The target is a bacterial DNA repair protein, or possibly one domain of it: MRCRRAATQCLVALTLIALTTGCQSVYYGTMEKFGYEKRDLLVSNVEDAREAQQDAKKQFESALEQFIAVTDYQGGDLEKQYRKLKGEYEDSQAQADKVRSRIADVERVAKDLFAEWEAELKQYTSAELRRNSQRQLQDTRARYQQMIAAMKRAERKLDPVLNAFHDRVLYLKHNLNARAIASLRTNRKAIESDIAKLIGDMNLSIAEADRFIQAMSEQK

The starting design was a 67-residue minibinder: MTIIEKVIEVSELFLSMIQENRLSGEKFKRLRQLKRELKEEMTPKQIEAFEDIYRFQRYLLFLHLKR

This is the structural model for those sequences.
């Protein structure tokens, strides 16, 4: 019975000693390591956004291929072709939503990272170290701004392309005949151009994401 | 390792960072490897569910660290 009381008292005393003697050193190491590793969290989110854009590219290419197939229709089951096109539109919308979601994740983490880093600048007592950290913050932020601008540029093209695609799906839904196909064929080049421009911006965004990921790896 | 074992390890890695209140570059490297392997082994529906779980656990880590 007495051993349990003594063991409990020893455990409490050791805990208090550890809290008082190690707190300052642990705090310092944790702060520096935590800031560095928070870039790993940002990179993890950038990788997701990069991958979502690669997947979306493939989906918009598939959607374009089906649109071309429908507008080149020469006979057979037109309702089947329409259902495939509608499915491609729905899949394209889903992939676009995923891209937006992943970019939002990136922006959320980046905002926290830079806010925390700016607050930590105030904690330096060394003016030289503060200036060095400030320059690193400015460089990292500049690299981030270049990347996120490319992502947001591609993101802004999503709705115009999806709206143009949806209009064509709706038109065909209500006009499953050769006249509707001929009308869609006449306007085919416009949507081909819009999808090509979207894919071009996604390629630039993916390249900027890769550059950012590489730059963060080199800072380690 | 099986698919299930890999999914469990992903959850354990995120949980360990939450419990330790500390990020780890090595744990993120392992997470990246597991995610790559799982996506090669899973069906599209499984990948979708896994990505939702992965993002949720990463978001919980993010919320925990803001405190």
């Amino acid at each position: 019975m007495r051993c349990r009381r003594a063991a409990t008292q020893c455990l409490v005393a050791l805990t208090l000693i550890a809290l008082t003697t190690g707190c300052q050193s642990v705090y310092y190491g944790t702060m520096e390591k935590f800031g560095y590793e928070k870039r790993d969290l940002l990179v993890s989110n950038v990788e997701d956004a990069r991958e979502a854009q690669q997947d979306a590219k493939k989906q918009f290419e598939s959607a374009l291929e089906q649109f071309i197939a429908v507008t080149d229709y020469q006979g057979g089951d037109l309702e089947k072709q329409y259902r495939k096109l509608k499915g491609e539109y729905e899949d394209s919308q889903a992939q676009a939503d995923k891209v937006r979601s992943r970019i939002a994740d990136v922006e959320r983490v980046a905002k926290d990272l830079f806010a925390e880093w700016e607050a930590e600048l105030k904690q330096y007592t060394s003016a030289e170290l503060r200036r060095n950290s400030q320059r690193q913050l400015q460089d990292t932020r500049a690299r981030y701004q270049q990347m996120i601008a490319a992502m947001k540029r591609a993101e802004r093209k999503l709705d115009p392309v999806l709206n143009a695609f949806h209009d064509r799906v709706l038109y065909l839904k209500h006009n499953l005949n050769a006249r509707a196909i001929a009308s869609l064929r006449t306007n085919r080049k416009a949507i081909e151009s819009d999808i090509a421009k979207l894919i071009g911006d996604m390629n630039l965004s993916i390249a900027e994401a890769d550059r950012f990921i590489q730059a963060m790896s080199e800072q380690k | 390792m099986t698919i299930i074992e890999k999914v469990i390890e992903v959850s354990e890695l995120f949980l360990s960072m939450i419990q330790e209140n500390r990020l780890s570059g090595e744990k993120f490297k392992r997470l990246r490897q597991l995610k790559r392997e799982l996506k090669e082994e899973m069906t599209p529906k499984q990948i979708e569910a896994f990505e939702d779980i992965y993002r949720f656990q990463r978001y919980l880590l993010f919320l925990h660290l803001k405190r």

The site was largely helical and highly charged. Target Leu41 and Val109 offered a hydrophobic patch, accompanied by polar Ser44 and Asn45, acids such as Asp48, Glu51 and Asp112, and basic Lys38, Arg102 and Arg108. The binder met this surface with its second and third helices and the loop preceding the second. All structures and binding outcomes described here were predicted computationally, and none was measured. Each mutant was built on and compared with the working design, the best binder up to that point.

## Mutant 1: Leu23Lys

The predicted effect of Leu23Lys was negative, so the starting design stayed. In the binder's loop, the leucine had rested against target Glu37, Lys38 and Leu41. The mutant could not be placed with confidence, leaving its contacts unknown. Plausibly, a charged side chain was a poor substitute for a hydrophobic one beside the target's leucine and lysine.

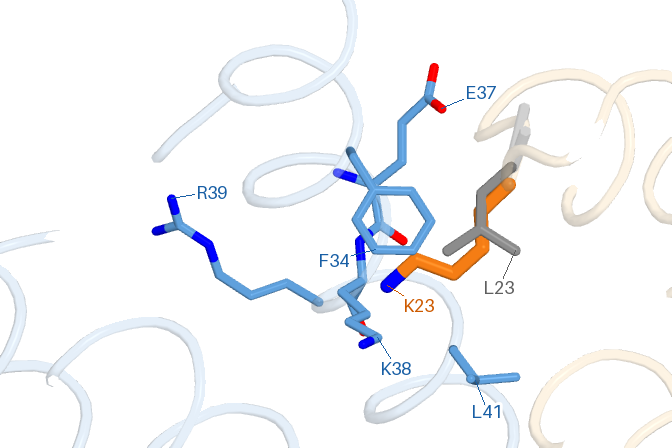
Leu23Lys laid onto the earlier pose near target Glu37, Lys38 and Leu41, with the old side chain gray, the new one orange and target residues blue. Only one of the repeated predictions is pictured each time, with dashes for its possible hydrogen bonds; some don't hold up in repeat predictions, and the text doesn't count them.

## Mutant 2: Lys35Met/Lys39Arg

With Lys35Met/Lys39Arg, the modelled interface deteriorated sharply, and the pair was dropped. These second-helix lysines had formed salt bridges with target Asp48 and Glu51, respectively. Methionine cannot form such a bridge, while arginine retains the charge in a different shape. Disturbed charge pairing is a possible cause, but no reliable pose emerged and neither edit can be blamed alone.

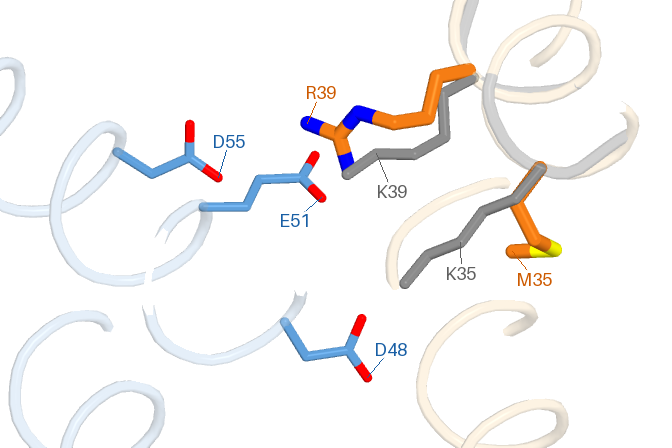
Lys35Met/Lys39Arg laid onto the earlier pose, with target Asp48, Glu51 and Asp55.

## Mutant 3: Phe28Gln

Phe28Gln had a neutral predicted effect and was not kept. The ring on the second helix had covered target Asp40, Leu41 and Ser44, whereas glutamine only grazed Asp40. As the pose shifted, binder Arg32 lost its salt bridge to target Glu47, but binder Tyr59 reached target Val109, and binder Phe62 reached target Lys38 and Leu113. Those gains may have offset the losses.

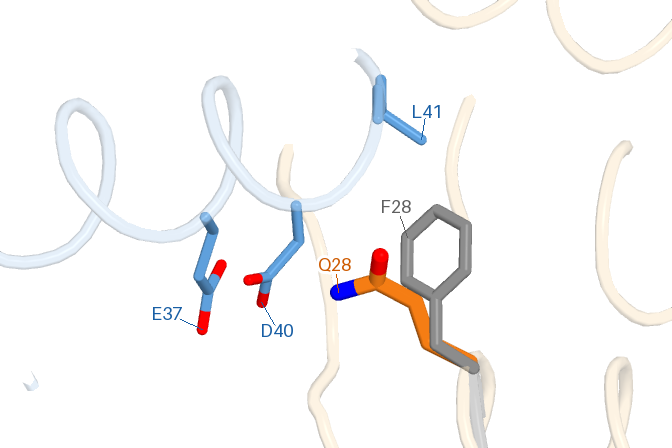
Phe28Gln near target Glu37, Asp40 and Leu41, with the old binder laid onto the new pose.

## Mutant 4: Arg55Phe

The modelled interface improved with Arg55Phe, which entered the working design. The third-helix arginine had bridged to target Asp105 and hydrogen-bonded to Ser101, but it also sat close to the positive charge of target Arg102. Phenylalanine packed against that arginine and target Asp48. Packing without repulsion was probably worth more than the polar bonds given up. The binder also moved, gaining a hydrogen bond from its Gly25 backbone to target Asp40 and a salt bridge from its Lys39 to target Asp55.

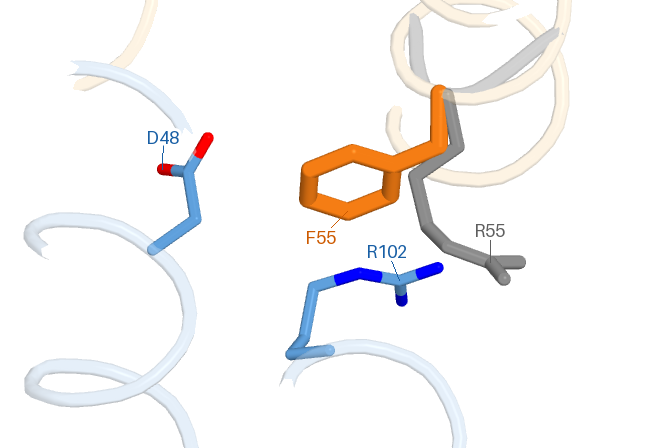
Arg55Phe beside target Asp48 and Arg102, with the old binder laid onto the new pose.

## Mutant 5: Leu65Phe

Leu65Phe had a strongly positive predicted effect and was carried forward. Near the end of the third helix, leucine had only brushed target Lys38 and Leu41. With phenylalanine, the pose shifted and the residue made a backbone hydrogen bond with Lys38. The binder's terminal Arg67 also gained a backbone hydrogen bond with target Asp112 and packing against Glu116. The larger ring may have helped by changing how this end of the binder was seated.

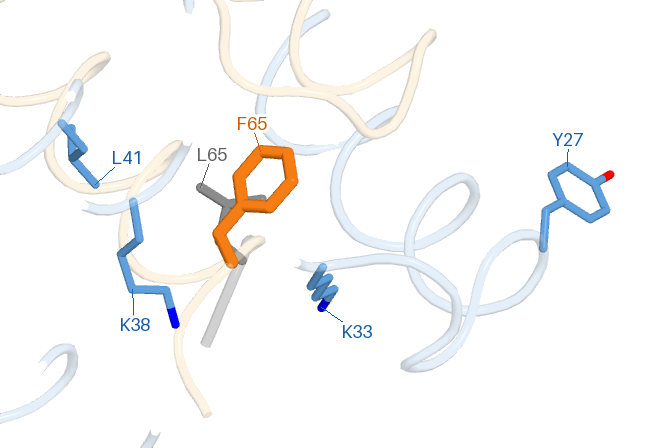
Leu65Phe with target Tyr27, Lys33, Lys38 and Leu41.

## Mutant 6: Ile47Tyr/Arg58Lys

For Ile47Tyr/Arg58Lys the predicted effect was positive, and both third-helix edits joined the working design. Position 47 made no stable target contact in either form. Binder Lys58 preserved the arginine's packing against target Leu41, hydrogen bonds to Ser44 and Asn45, and salt bridge to Asp48. It gave up a bridge to target Asp105 but no longer crowded the charge of Arg102.

Relief of that repulsion may have outweighed the losses, which included bridges from binder Lys35 and Lys39 to target Asp48 and Glu51. Since the edits came together, the credit cannot be assigned to either.

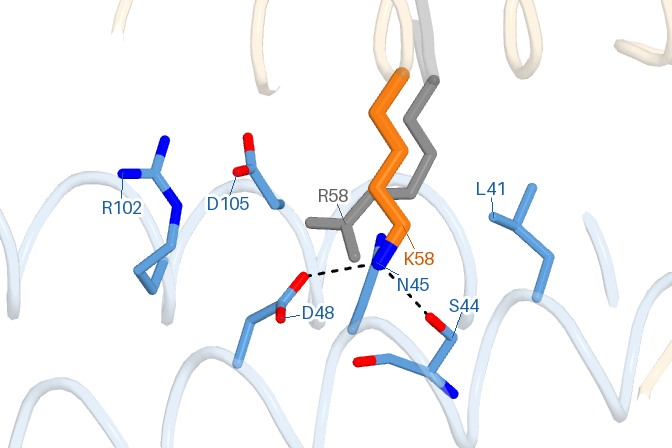
Arg58Lys among target Leu41, Ser44, Asn45, Asp48, Arg102 and Asp105.

## Mutant 7: Ile4Trp/Val7Tyr

Ile4Trp/Val7Tyr left the modelled interface about as good as before and was set aside. Binder Ile4 had leaned on target Arg2, while Val7 had no consistent partner. Neither new aromatic residue held a contact, suggesting that this end of the first helix contributed little.

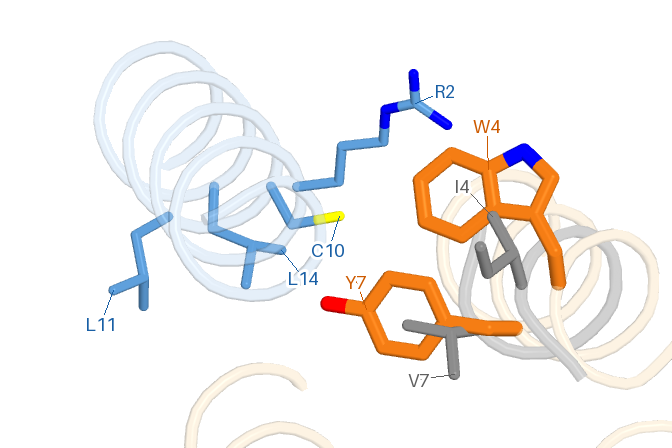
Ile4Trp/Val7Tyr with target Arg2, Cys10, Leu11 and Leu14.

## Mutant 8: Phe65Val

The modelled interface deteriorated with Phe65Val, so phenylalanine remained. Valine packed against target Lys38 but lacked the backbone hydrogen bond, and in the altered pose binder Arg67 let go of target Asp112 and Glu116. These were the very contacts that had arrived with Phe65. Both leucine and valine thus fared worse than the ring, supporting the idea that its size or shape positioned the binder's C terminus.

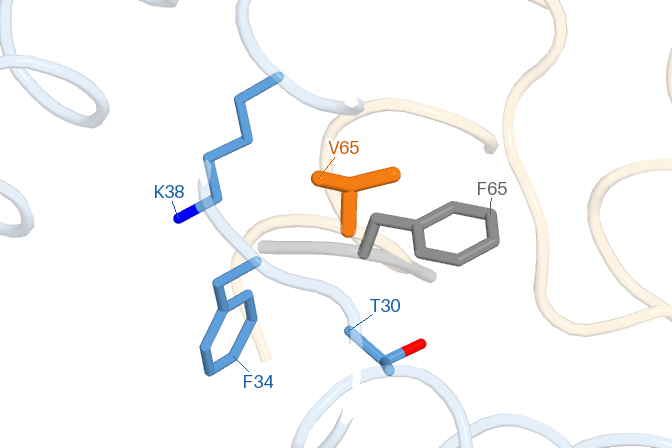
Phe65Val with target Thr30, Phe34 and Lys38.

## Mutant 9: Leu23Asn/Phe62Tyr

Leu23Asn/Phe62Tyr had a negative predicted effect and was discarded. In the binder's loop, asparagine replaced packing against target Glu37 with a hydrogen bond to its backbone. On the third helix, tyrosine retained the ring's contacts with target Leu41, Arg108, Val109 and Asp112 and added a hydrogen bond to Asp112.

The binder shifted, and its Lys66 bridged to target Asp112 while its Arg67 lost both Asp112 and Glu116. The new polar bonds apparently did not repay what was lost, though either edit could have been responsible.

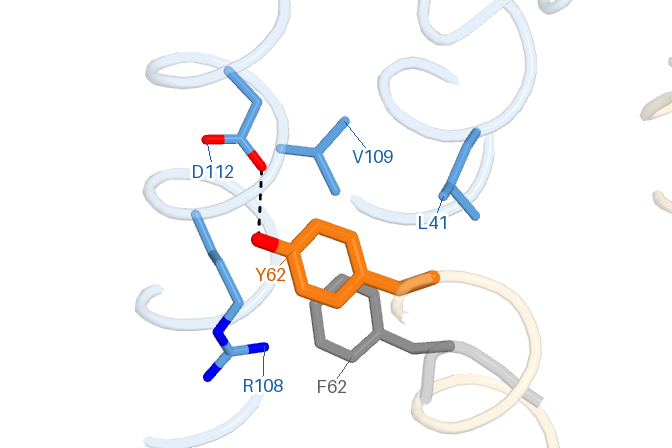
Phe62Tyr with target Leu41, Arg108, Val109 and Asp112.

## Mutant 10: Ser11His

The predicted effect of Ser11His was negligible, and the working design stood. Serine on the first helix had no lasting contact, whereas histidine both touched and hydrogen-bonded to target Thr15. A peripheral hydrogen bond may bring little when water can satisfy the same groups.

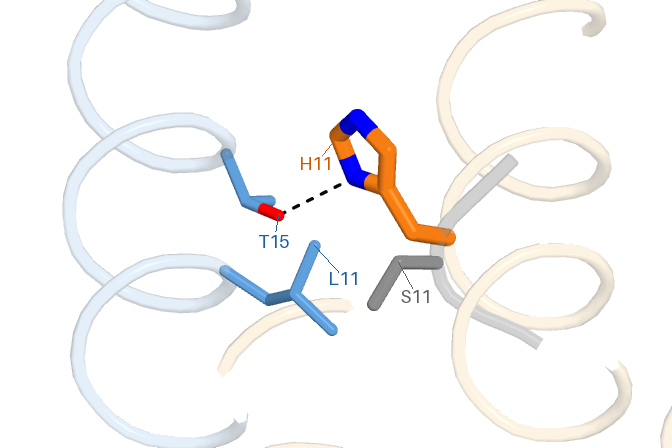
Ser11His beside target Leu11 and Thr15.

## Mutant 11: Phe62Val

Phe62Val caused the modelled interface to deteriorate and was not adopted. Valine still met target Leu41 and Val109 but fell short of Arg108 and Asp112, and binder Arg67 lost its backbone hydrogen bond with Asp112. Renewed contacts from binder Leu23 to target Leu41 and binder Lys39 to target Glu51 did not compensate. Hydrophobicity alone seemed insufficient here without the reach of a ring.

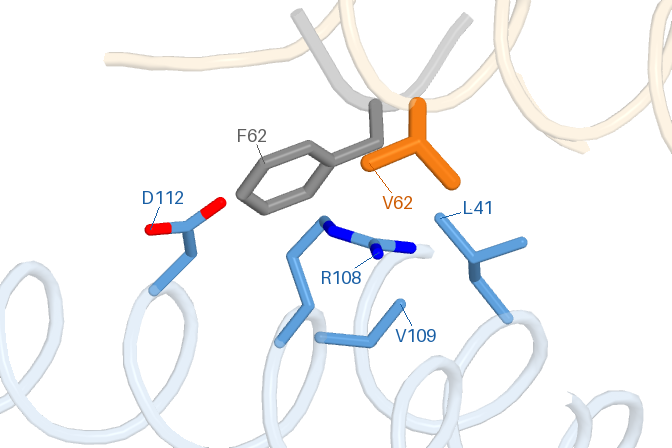
Phe62Val with target Leu41, Arg108, Val109 and Asp112.

## Mutant 12: Val7Trp

With Val7Trp the modelled interface neither improved nor deteriorated appreciably, so valine stayed. Tryptophan reached target Leu11 from a first-helix position that had lacked a regular partner. As with the earlier tyrosine, extra bulk brought no clear benefit, perhaps because it lay outside the main interface.

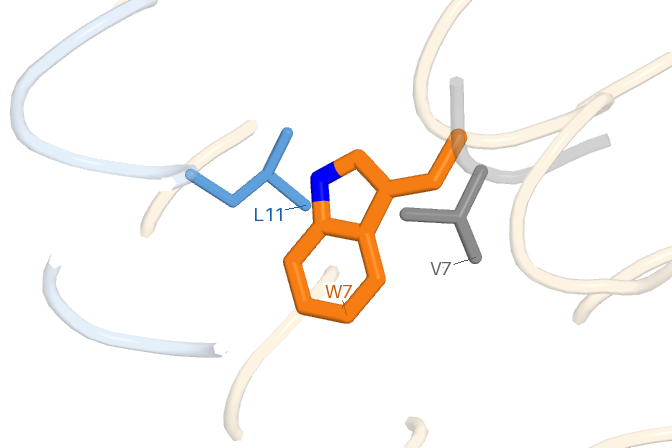
Val7Trp beside target Leu11.

## Mutant 13: Asn21Ser

Asn21Ser was neutral in its predicted effect and was left out. The loop asparagine had skimmed target Ser25 and Thr30, and after a shift in pose the serine skimmed target Lys33. Exchanging one glancing contact for another presumably mattered little.

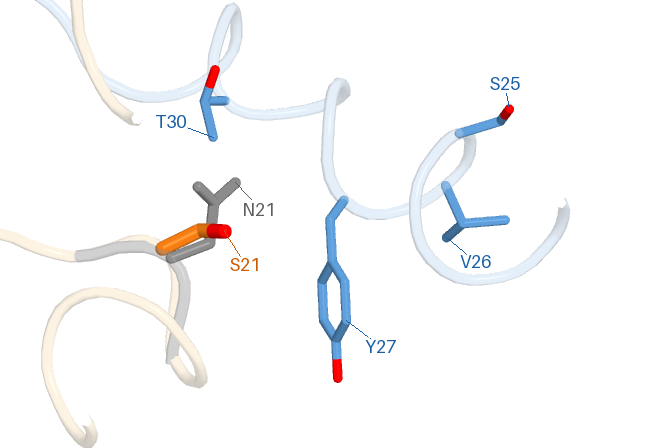
Asn21Ser with target Ser25, Val26, Tyr27 and Thr30.

## Mutant 14: Arg67Met

The modelled interface held steady with Arg67Met, and arginine was retained. Methionine made the same backbone hydrogen bond with target Asp112 and the same packing against Ala115 and Glu116. The binder's last residue therefore appeared to work through its main chain and a long side chain, with no need for positive charge.

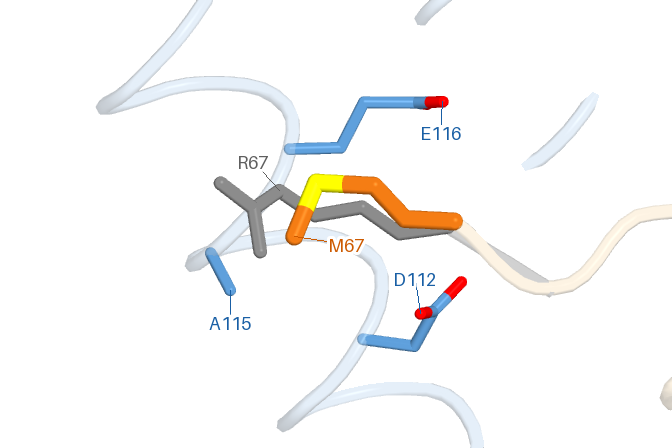
Arg67Met near target Asp112, Ala115 and Glu116, with the old binder laid onto the new pose.

## Mutant 15: Lys35Leu/Leu60Ile

Lys35Leu/Leu60Ile had no appreciable predicted effect and was not carried forward. Binder position 35 traded a faint contact with target Glu51 for one with Asp48, and position 60, on the third helix, lost its light touch on target Thr15. The pose moved, breaking a salt bridge between binder Arg22 and target Glu37. Binder Lys35 had already lost its own bridge in mutant 6, which may explain why removing its charge was tolerated here.

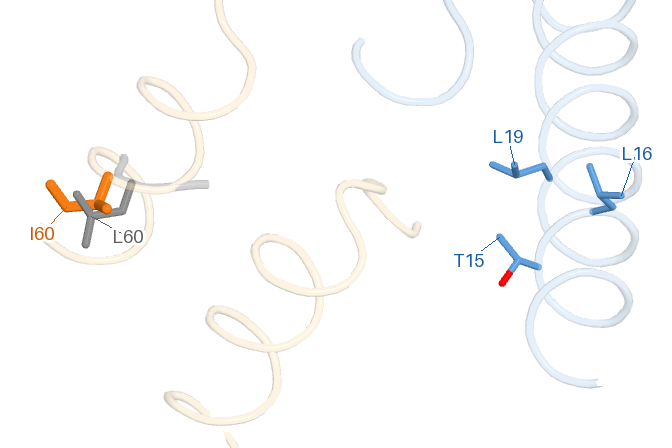
Leu60Ile with target Thr15, Leu16 and Leu19.

## Mutant 16: Ile4Lys

Ile4Lys made little difference to the modelled interface, and the working design kept isoleucine. Lysine lost the packing against target Arg2 and found no stable replacement. Tryptophan had behaved similarly, so this first-helix contact looked dispensable.

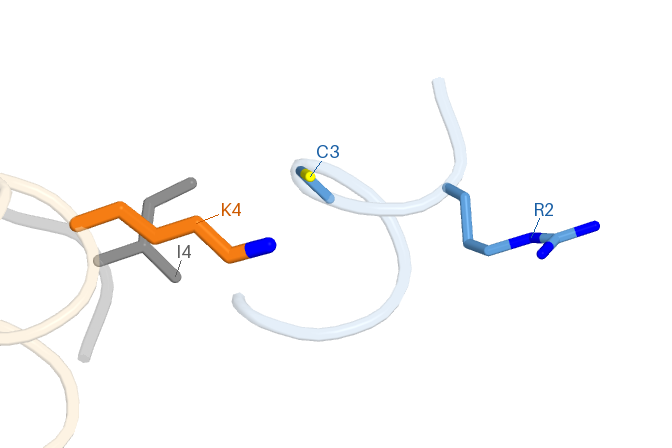
Ile4Lys beside target Arg2 and Cys3.

## Mutant 17: Lys58Asn/His64Asn

The predicted effect of Lys58Asn/His64Asn was negative, and neither edit was kept. Binder Asn58 still hydrogen-bonded to target Asn45 but lost Leu41, Ser44 and the salt bridge to Asp48. Binder position 64 had no persistent contact before or after. In the shifted pose, binder Lys35 bridged to target Asp48, while binder Arg22 lost its bridge to target Glu37. The shorter, uncharged side chain at 58 is the likelier cause, although it was not tested alone.

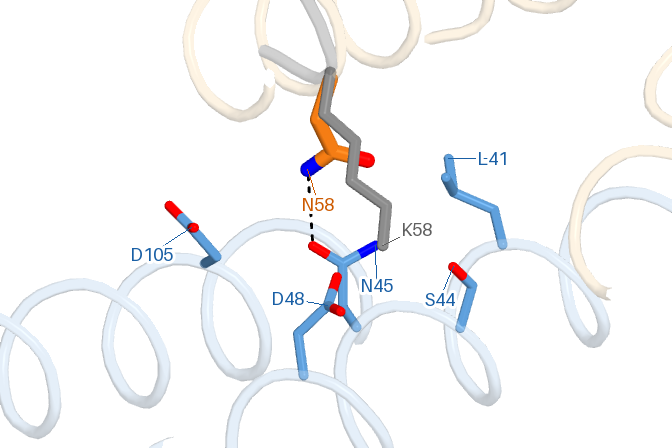
Lys58Asn with target Leu41, Ser44, Asn45, Asp48 and Asp105.

## The final design

The best design was mutant 6, which carried Ile47Tyr/Arg55Phe/Arg58Lys/Leu65Phe relative to the start. Its modelled interface was greatly improved and was predicted with confidence.

Final sequence: MTIIEKVIEVSELFLSMIQENRLSGEKFKRLRQLKRELKEEMTPKQYEAFEDIYFFQKYLLFLHFKR

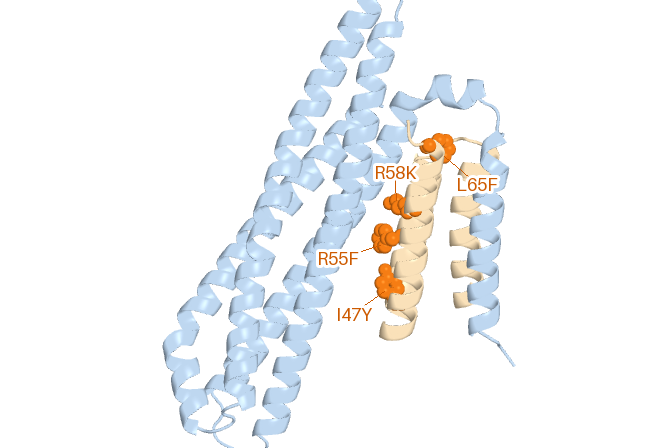
The final complex, with the target pale blue, the binder pale orange and side chains that differ from the start as orange spheres.

## What this target wants

The predictions favor an interface carried mainly by the binder's third helix. They prefer phenylalanine at 55, against target Asp48 and Arg102; at 62, spanning target Leu41, Arg108, Val109 and Asp112; and at 65, near target Lys38, where it seems to seat the binder's C terminus. Position 58 appears to suit a long, positive side chain such as lysine, able to reach target Ser44, Asn45 and Asp48 while staying clear of Arg102. Arginine and methionine serve about equally at 67.

In support, the models favor keeping the binder's loop Leu23, and its second helix supplies Arg32 and Lys39 to pair with target Glu47 and Asp55, although their individual worth was not established. They offer no clear reward for extra contacts from the first helix. They disfavor positive charge close to target Arg102, lysine at binder position 23, and smaller aliphatic side chains in place of the rings at 62 and 65. On the less certain evidence of paired edits, they also argue against shortening binder Lys58 to asparagine or disturbing second-helix lysines while those are paired with the target's acids.